# Fitting a nanobody to a Kazal-type protease inhibitor

A small, cysteine-rich protein offers a binder little surface, and that surface mixes charged, polar and greasy groups. The chemical problem is to cover the greasy ones while giving each buried polar group a partner to replace the water it loses. Here the target was a putative Kazal-type serine protease inhibitor from Rhodnius prolixus, and the binder was a nanobody.

Target sequence: MKLSTSLFSITLVAAFLTVYMFDFGNAQCDGVCTADYTPVCGKRRSSGELRTFGNSCALTRENQCSSGEKWVLLRQGKC

Starting nanobody: QVQLVESGGGLVQAGGSLRLSCAASGSSQNMDQMGWYRQAPGKQRDFLAVIDTDDEIDYADSVKGRFTISRDNAKNTAYLQMNSLKVEDTAVYYCAATGEGFLAIRYWGQGTQVTVSS

Here is the predicted structure of the unmutated complex.
Amino acid sequence: MKLSTSLFSITLVAAFLTVYMFDFGNAQCDGVCTADYTPVCGKRRSSGELRTFGNSCALTRENQCSSGEKWVLLRQGKC
Amino acid sequence: QVQLVESGGGLVQAGGSLRLSCAASGSSQNMDQMGWYRQAPGKQRDFLAVIDTDDEIDYADSVKGRFTISRDNAKNTAYLQMNSLKVEDTAVYYCAATGEGFLAIRYWGQGTQVTVSS
Repeated sequence: MKLSTSLFSITLVAAFLTVYMFDFGNAQCDGVCTADYTPVCGKRRSSGELRTFGNSCALTRENQCSSGEKWVLLRQGKC
Repeated sequence: QVQLVESGGGLVQAGGSLRLSCAASGSSQNMDQMGWYRQAPGKQRDFLAVIDTDDEIDYADSVKGRFTISRDNAKNTAYLQMNSLKVEDTAVYYCAATGEGFLAIRYWGQGTQVTVSS
């Protein structure tokens, strides 16, 4: 009975998919944004500092990656 | 797939109040940042209020003191209490939220109309 070969293949693929689909919980800074340029103006929560982000995904990623304080999306367009 | 559904919009007289709700569904976890925006005809979508998972809140100056944002994490829902409404508050109100996760996605609702009559 040749079940072991098929189980090994399924197990390896499942293990690889599990590792590959592992969300990189410790490395959220590797998140992917689209390359579109649709700038947004962000405000840093604690200081009020304004910064232009290339798109809203870039602002969201900064919030996920920075150990610092979070940004608020104020509006479309540059600051 | 995450969906945001706004409710609670409608017609109200100036000086009145409305409470908007934004329920997030299709996520296995609570949203990170949740916020409210509005867009009047012919204008850009403007920021109104945001609440983070840290309990930190910000408001646009134009609504401070009149609008209050809150969230209920057990229901994965954000609220906007709007008091002392003015005709210029007439707009489509949008909920926005960011998910935790790999793709850094910002989700938007389809909007709910608020009309303030004099």

All structures and changes in binding were computed, not measured. Residues are numbered sequentially along each chain, without an antibody numbering scheme. Each variant was made from the baseline, the best design up to that point, and compared with it.

## Asp32→Tyr + Glu56→Asp

Compared with the starting design, this variant was predicted to bind worse. It replaced a CDR1 acid with an aromatic ring and shortened a CDR2 acid. Neither design could be placed reliably on the target, so contacts offered no explanation.

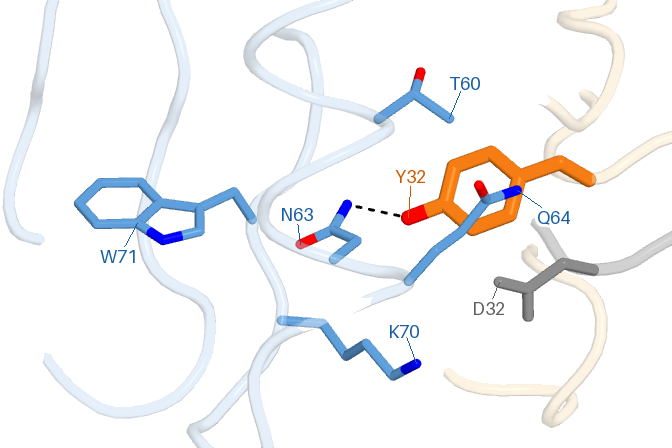
Asp32→Tyr with target Thr60, Gln64 and Lys70, showing the old side chain in gray, the new in orange and target residues in blue. Throughout, dashed lines are the polar contacts of just the one model drawn; a bond that most other predictions lack is treated as absent in the text.

## Asp52→Gly + Asp54→Ser

With these mutations, the binder's modelled hold on the target loosened. CDR2 lost two negative charges and, through glycine, probably gained flexibility. With the binding geometry uncertain, neither effect could be singled out.

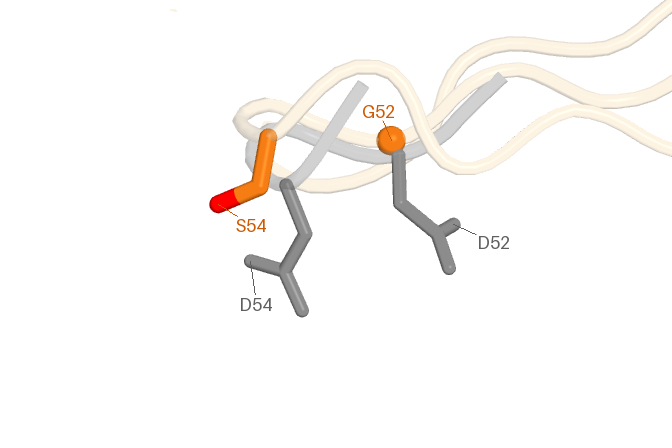
Asp52→Gly + Asp54→Ser, with the old binder overlaid on the new pose and no target residue near enough to draw.

## Asp32→Phe + Gly101→Arg

This variant was computed to bind less tightly than the baseline. It put another aromatic ring in CDR1 and a long cation in place of a flexible CDR3 glycine. No dependable structure showed which mattered.

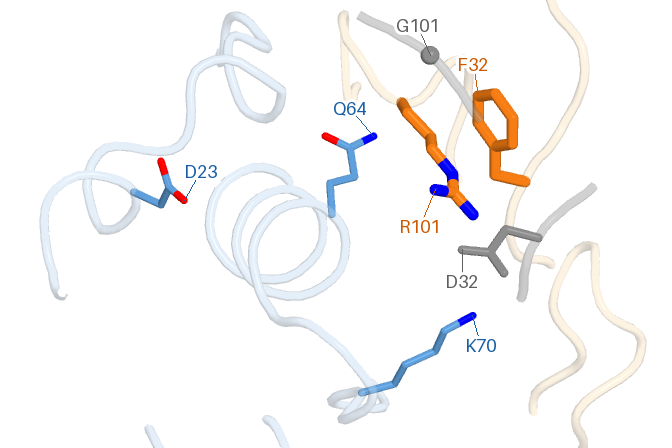
Asp32→Phe + Gly101→Arg with target Asp23, Gln64 and Lys70.

## Arg106→Leu

This variant's predicted affinity stayed about level with the baseline, and the mutation was not kept. Trading a positive charge for a hydrocarbon side chain in CDR3 left the binder's placement unresolved.

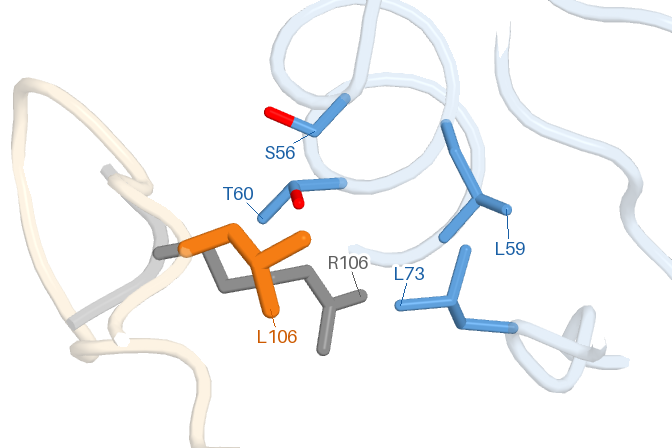
Arg106→Leu with target Ser56, Leu59, Thr60 and Leu73.

## Ala104→His

Engagement with the target faded in the prediction. Histidine added bulk and a polar ring to CDR3, but no partner for that ring could be identified with confidence.

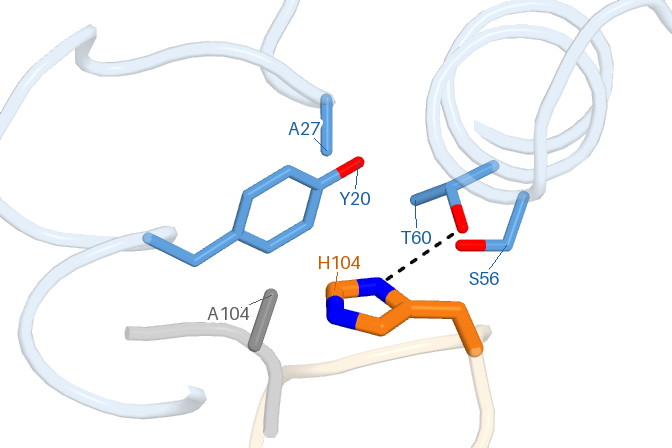
Ala104→His with target Tyr20, Ala27, Ser56 and Thr60, the old binder overlaid on the new pose.

## Leu103→Ile

This variant was expected to show weaker binding than the baseline. Isoleucine branches closer to the backbone than leucine and may have constrained CDR3 differently, though no trustworthy contacts supported that idea.

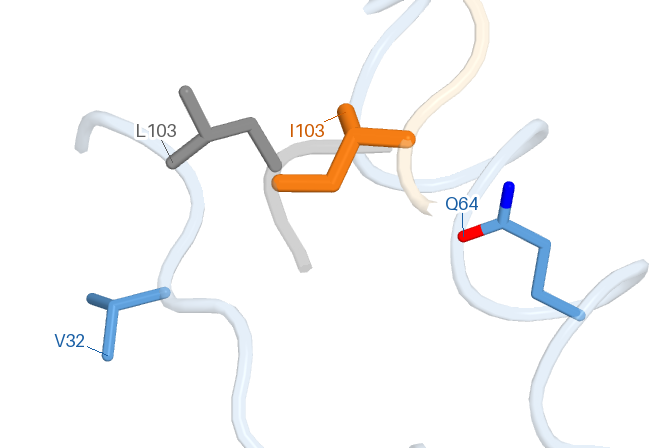
Leu103→Ile with target Val32 and Gln64.

## Asp54→Glu + Glu56→Ile

Set against the baseline, this variant's computed binding was judged worse. One CDR2 acid grew longer and another became hydrophobic. The complex remained too uncertain to separate their effects.

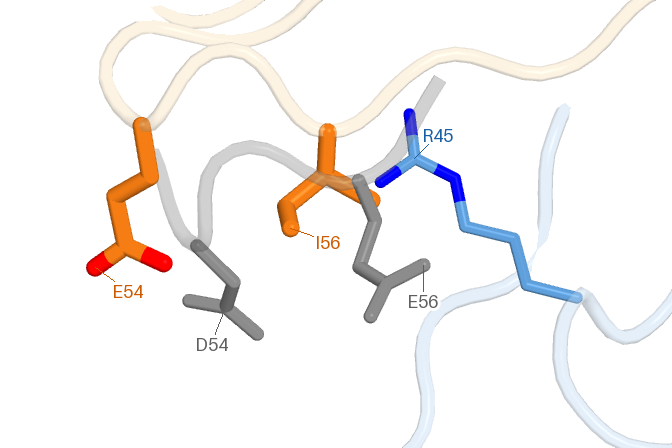
Asp54→Glu + Glu56→Ile with target Arg45.

## Asp52→Tyr

With tyrosine here, the predicted hold slackened. Both a small and a large replacement for the binder's Asp52 had now appeared in poorer variants, hinting that its charge mattered, although contacts could not yet be assigned.

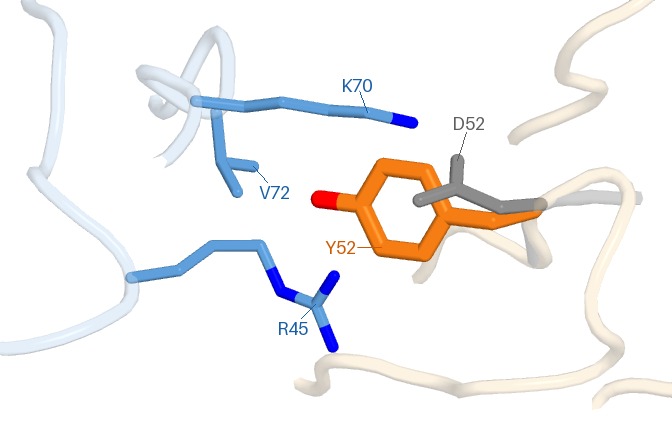
Asp52→Tyr with target Arg45, Lys70 and Val72, the old binder overlaid on the new pose.

## Asp54→Asn

This variant bound less tightly in the model. Asparagine keeps roughly the shape of aspartate without its charge, so the result suggested that CDR2 benefited from an acid here. The orientation on the target was still unsettled.

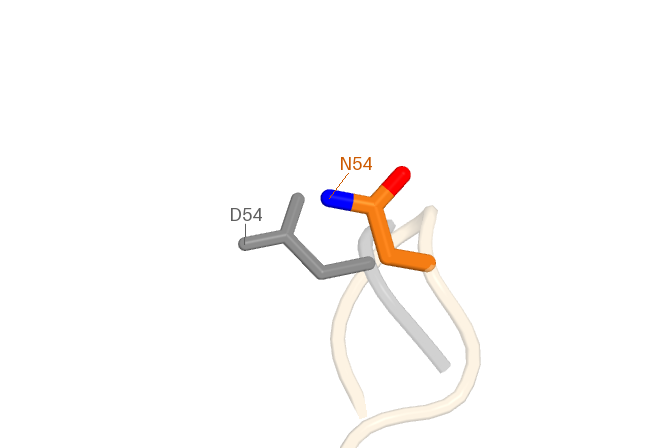
Asp54→Asn, with the old binder overlaid on the new pose and no target residue within drawing range.

## Phe102→Pro

Predicted affinity rose, and this variant became the baseline. The binder now had a credible placement, with Pro102 in CDR3 just grazing target Gly31 and Val32. Such light contact hardly explained the gain. Proline's ring restricts the backbone, so it may have held the loop in a shape suited to the target.

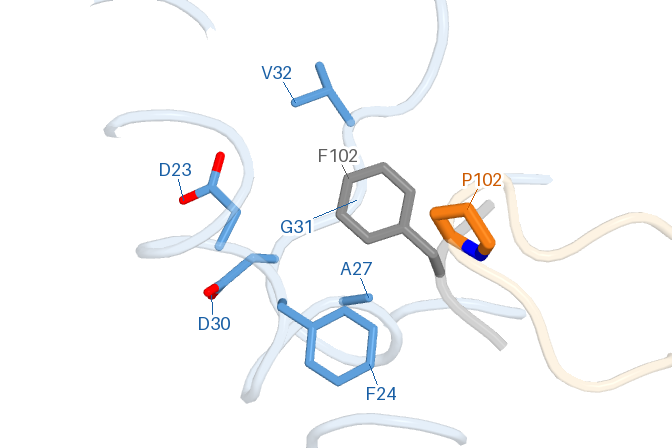
Phe102→Pro with target Phe24, Ala27, Gly31 and Val32.

## Pro102→Ile + Leu103→Ser

Modelled engagement faded sharply. In the baseline, Pro102 had brushed target Gly31 and Val32, and Leu103 had brushed target Val32 and Cys57. The variant had no reliable placement. Losing the proline's constraint, the leucine's nonpolar surface, or both could have been responsible.

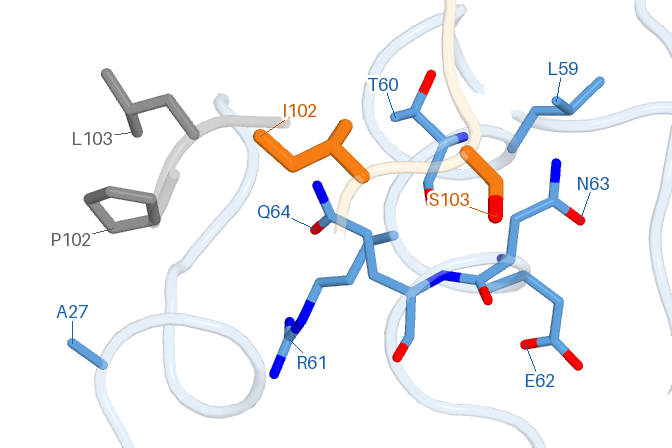
Pro102→Ile + Leu103→Ser overlaid on the earlier pose, with target Ala27, Thr60, Arg61 and Gln64.

## Ala104→Tyr

This variant was expected to bind more strongly, and it became the baseline. The binder's Ala104 had rested against Thr60 and Arg61 of the target's helix. Tyrosine kept those contacts, extended the packing to target Gly31, Cys57 and Cys65, and hydrogen-bonded to the backbone of target Gln28. Elsewhere, binder Asp32 gained packing and a hydrogen bond with target Gln64, and binder Asp58 settled against target Arg45.

A broad ring with a polar tip plausibly suited this mixed surface. Size alone was a doubtful explanation, since histidine had fared worse than alanine, albeit before Pro102 was present.

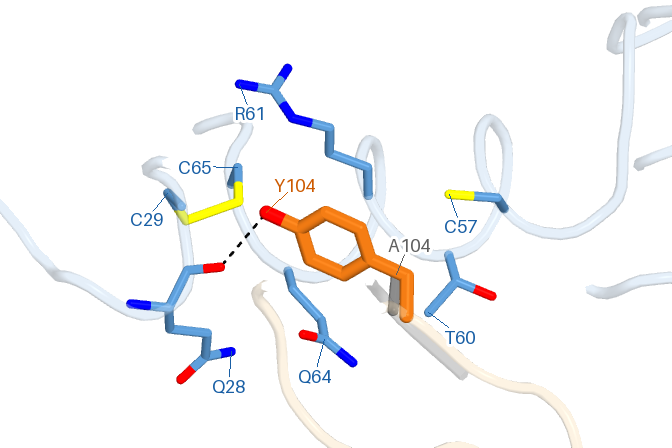
Ala104→Tyr with target Gln28, Cys57, Thr60, Arg61 and Cys65.

## Pro102→Lys

Against the new baseline, predicted binding was judged far worse. Pro102 had only skimmed target Gln28, Gly31 and Val32, yet with lysine the complex could no longer be modelled confidently. So large a loss from so light a contact pointed toward loop shape, though the added charge may have contributed.

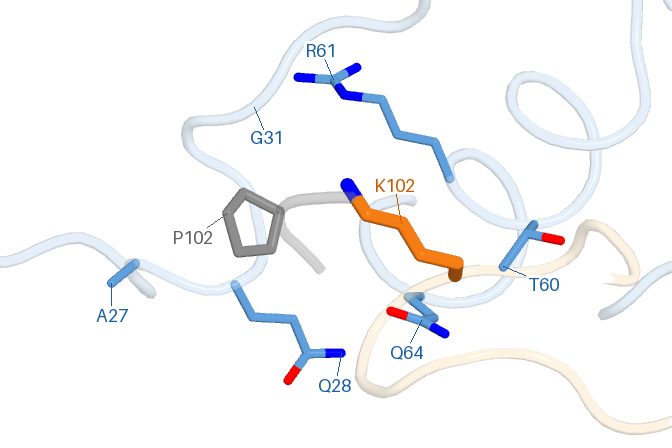
Pro102→Lys overlaid on the earlier pose, with target Gln28, Gly31 and Arg61.

## Asp32→Tyr + Val50→Trp

With this pair, the computed hold loosened greatly. Binder Asp32 had packed against and hydrogen-bonded to target Gln64, while Val50 in CDR2 had lain against target Val72. No dependable arrangement survived. Tryptophan may have crowded a spot sized for valine, or tyrosine may have disrupted the polar contact.

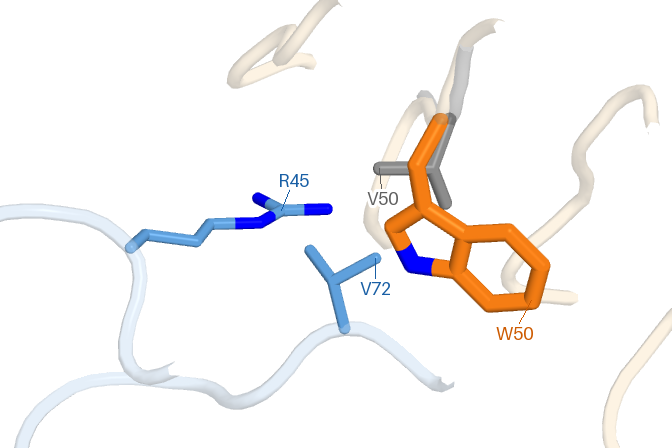
Val50→Trp overlaid on the earlier pose, with target Arg45 and Val72.

## Asp58→Tyr

This variant was predicted to bind far less tightly. Asp58 in CDR2 had formed a salt bridge with target Lys43 and packed against target Arg45 and Val72. With tyrosine, the placement became uncertain. A neutral ring cannot form a salt bridge, which probably mattered beside these basic residues.

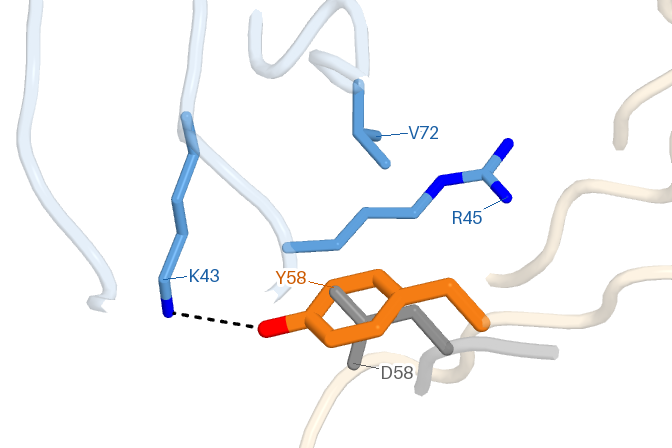
Asp58→Tyr with target Lys43, Arg45 and Val72.

## Pro102→Val

Predicted affinity sank far below the baseline. The proline's faint contacts with target Gln28, Gly31 and Val32 gave way to an unresolved complex. Valine is nonpolar and close to proline in size, so this strengthened the inference that backbone constraint was what counted.

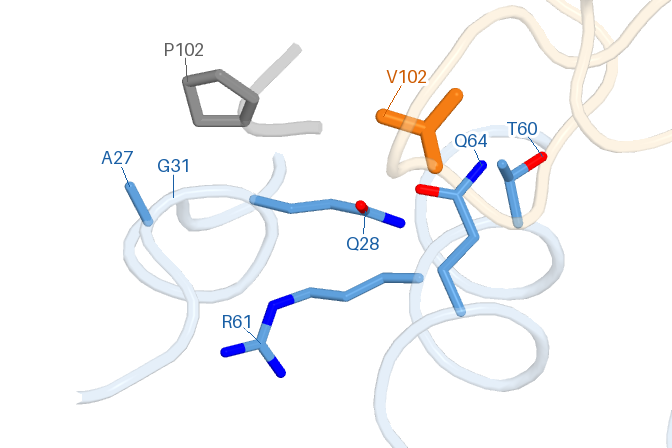
Pro102→Val overlaid on the earlier pose, with target Gln28, Gly31 and Thr60.

## Thr98→Ile + Arg106→Leu

Modelled engagement intensified, and both CDR3 mutations were carried forward. The binder shifted on the target. Thr98 had packed against target Thr60, whereas Ile98 lay against target Ser56. Arg106 had hydrogen-bonded to target Ser56 and leaned on target Leu73. Leu106 bonded to that serine through its backbone and packed against both Leu73 and Gln76 of the target.

Binder Gln33 gained a hydrogen bond to the backbone of target Leu73, Asp58 formed a salt bridge with target Arg45, and Tyr104's backbone bonded to target Ser56. In exchange, binder Asp32 left target Gln64, and framework Phe47 left target Val72.

The two nonpolar side chains may have let the loop sit more snugly between the target's helix and strand. Neither earned the credit alone: Arg106→Leu had made little difference in the starting design, and Thr98→Ile was never tried separately.

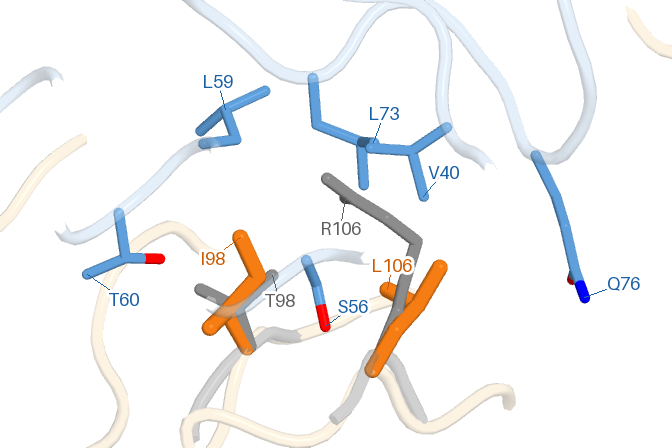
Thr98→Ile + Arg106→Leu with target Ser56, Thr60, Leu73 and Gln76, the old binder overlaid on the new pose.

## Asp58→Tyr

On this baseline, the mutation was expected to weaken binding. Tyrosine still packed against target Arg45 and also reached target Val72, but the salt bridge to Arg45 was gone, and binder Leu106 lost contact with target Gln76. The extra packing apparently did not repay those losses, so Asp58 stayed.

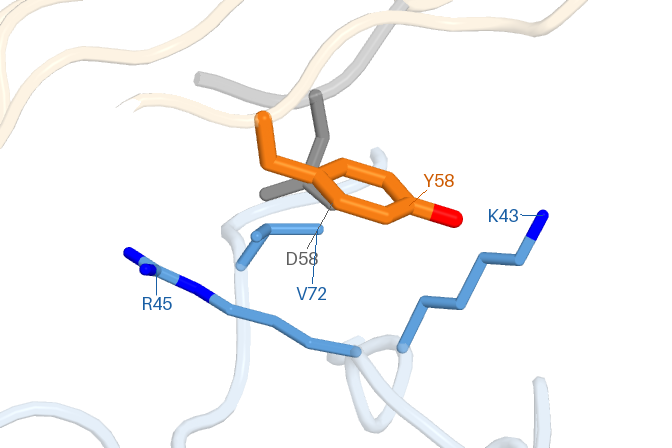
Asp58→Tyr with target Lys43, Arg45 and Val72.

## The resulting design and the target's preferences

The best design carried Thr98→Ile + Phe102→Pro + Ala104→Tyr + Arg106→Leu. It was predicted to bind far better than the start, with a confidently modelled interface.

Final nanobody: QVQLVESGGGLVQAGGSLRLSCAASGSSQNMDQMGWYRQAPGKQRDFLAVIDTDDEIDYADSVKGRFTISRDNAKNTAYLQMNSLKVEDTAVYYCAAIGEGPLYILYWGQGTQVTVSS

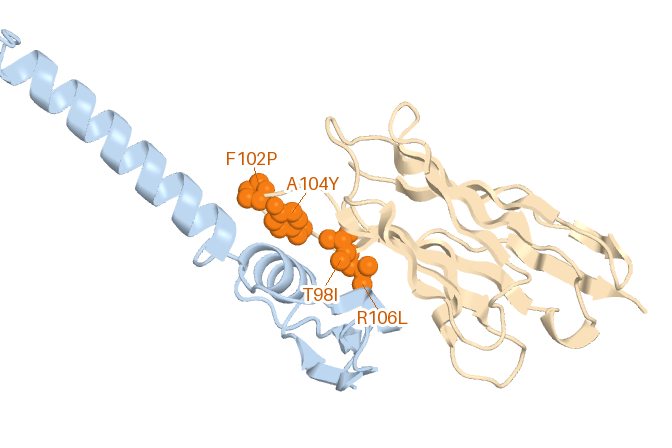
The whole final complex, with the target pale blue, the binder pale orange and the side chains that differ from the start as orange spheres.

Along the target's helix, the predictions favored a proline-constrained CDR3 carrying tyrosine at position 104. In the final model, Tyr104 packed against target Cys57 and Thr60, hydrogen-bonded to target Gln64, and used its backbone to bond with target Ser56 and Cys57. Nonpolar side chains at 98 and 106 were favored as a pair, covering target Ser56, Leu73 and Gln76.

The target's strand was met by nonpolar packing and hydrogen bonds, largely from residues never varied. Binder Gln33 bonded to the backbone of target Trp71 and Leu73, and framework Tyr37 to that of Leu73. Binder Val50, Phe47 and Trp108 packed against target Val72, Leu74 and Gln76, respectively.

Opposite the target's basic residues, the predictions favored acids in CDR2. Binder Asp52, Glu56 and Asp58 formed salt bridges with target Arg45, and Asp54 with target Lys70. The predictions argued against neutralizing these acids or replacing Pro102 and, less firmly because those mutations came in pairs, against bulky aromatics at binder positions 32 and 50.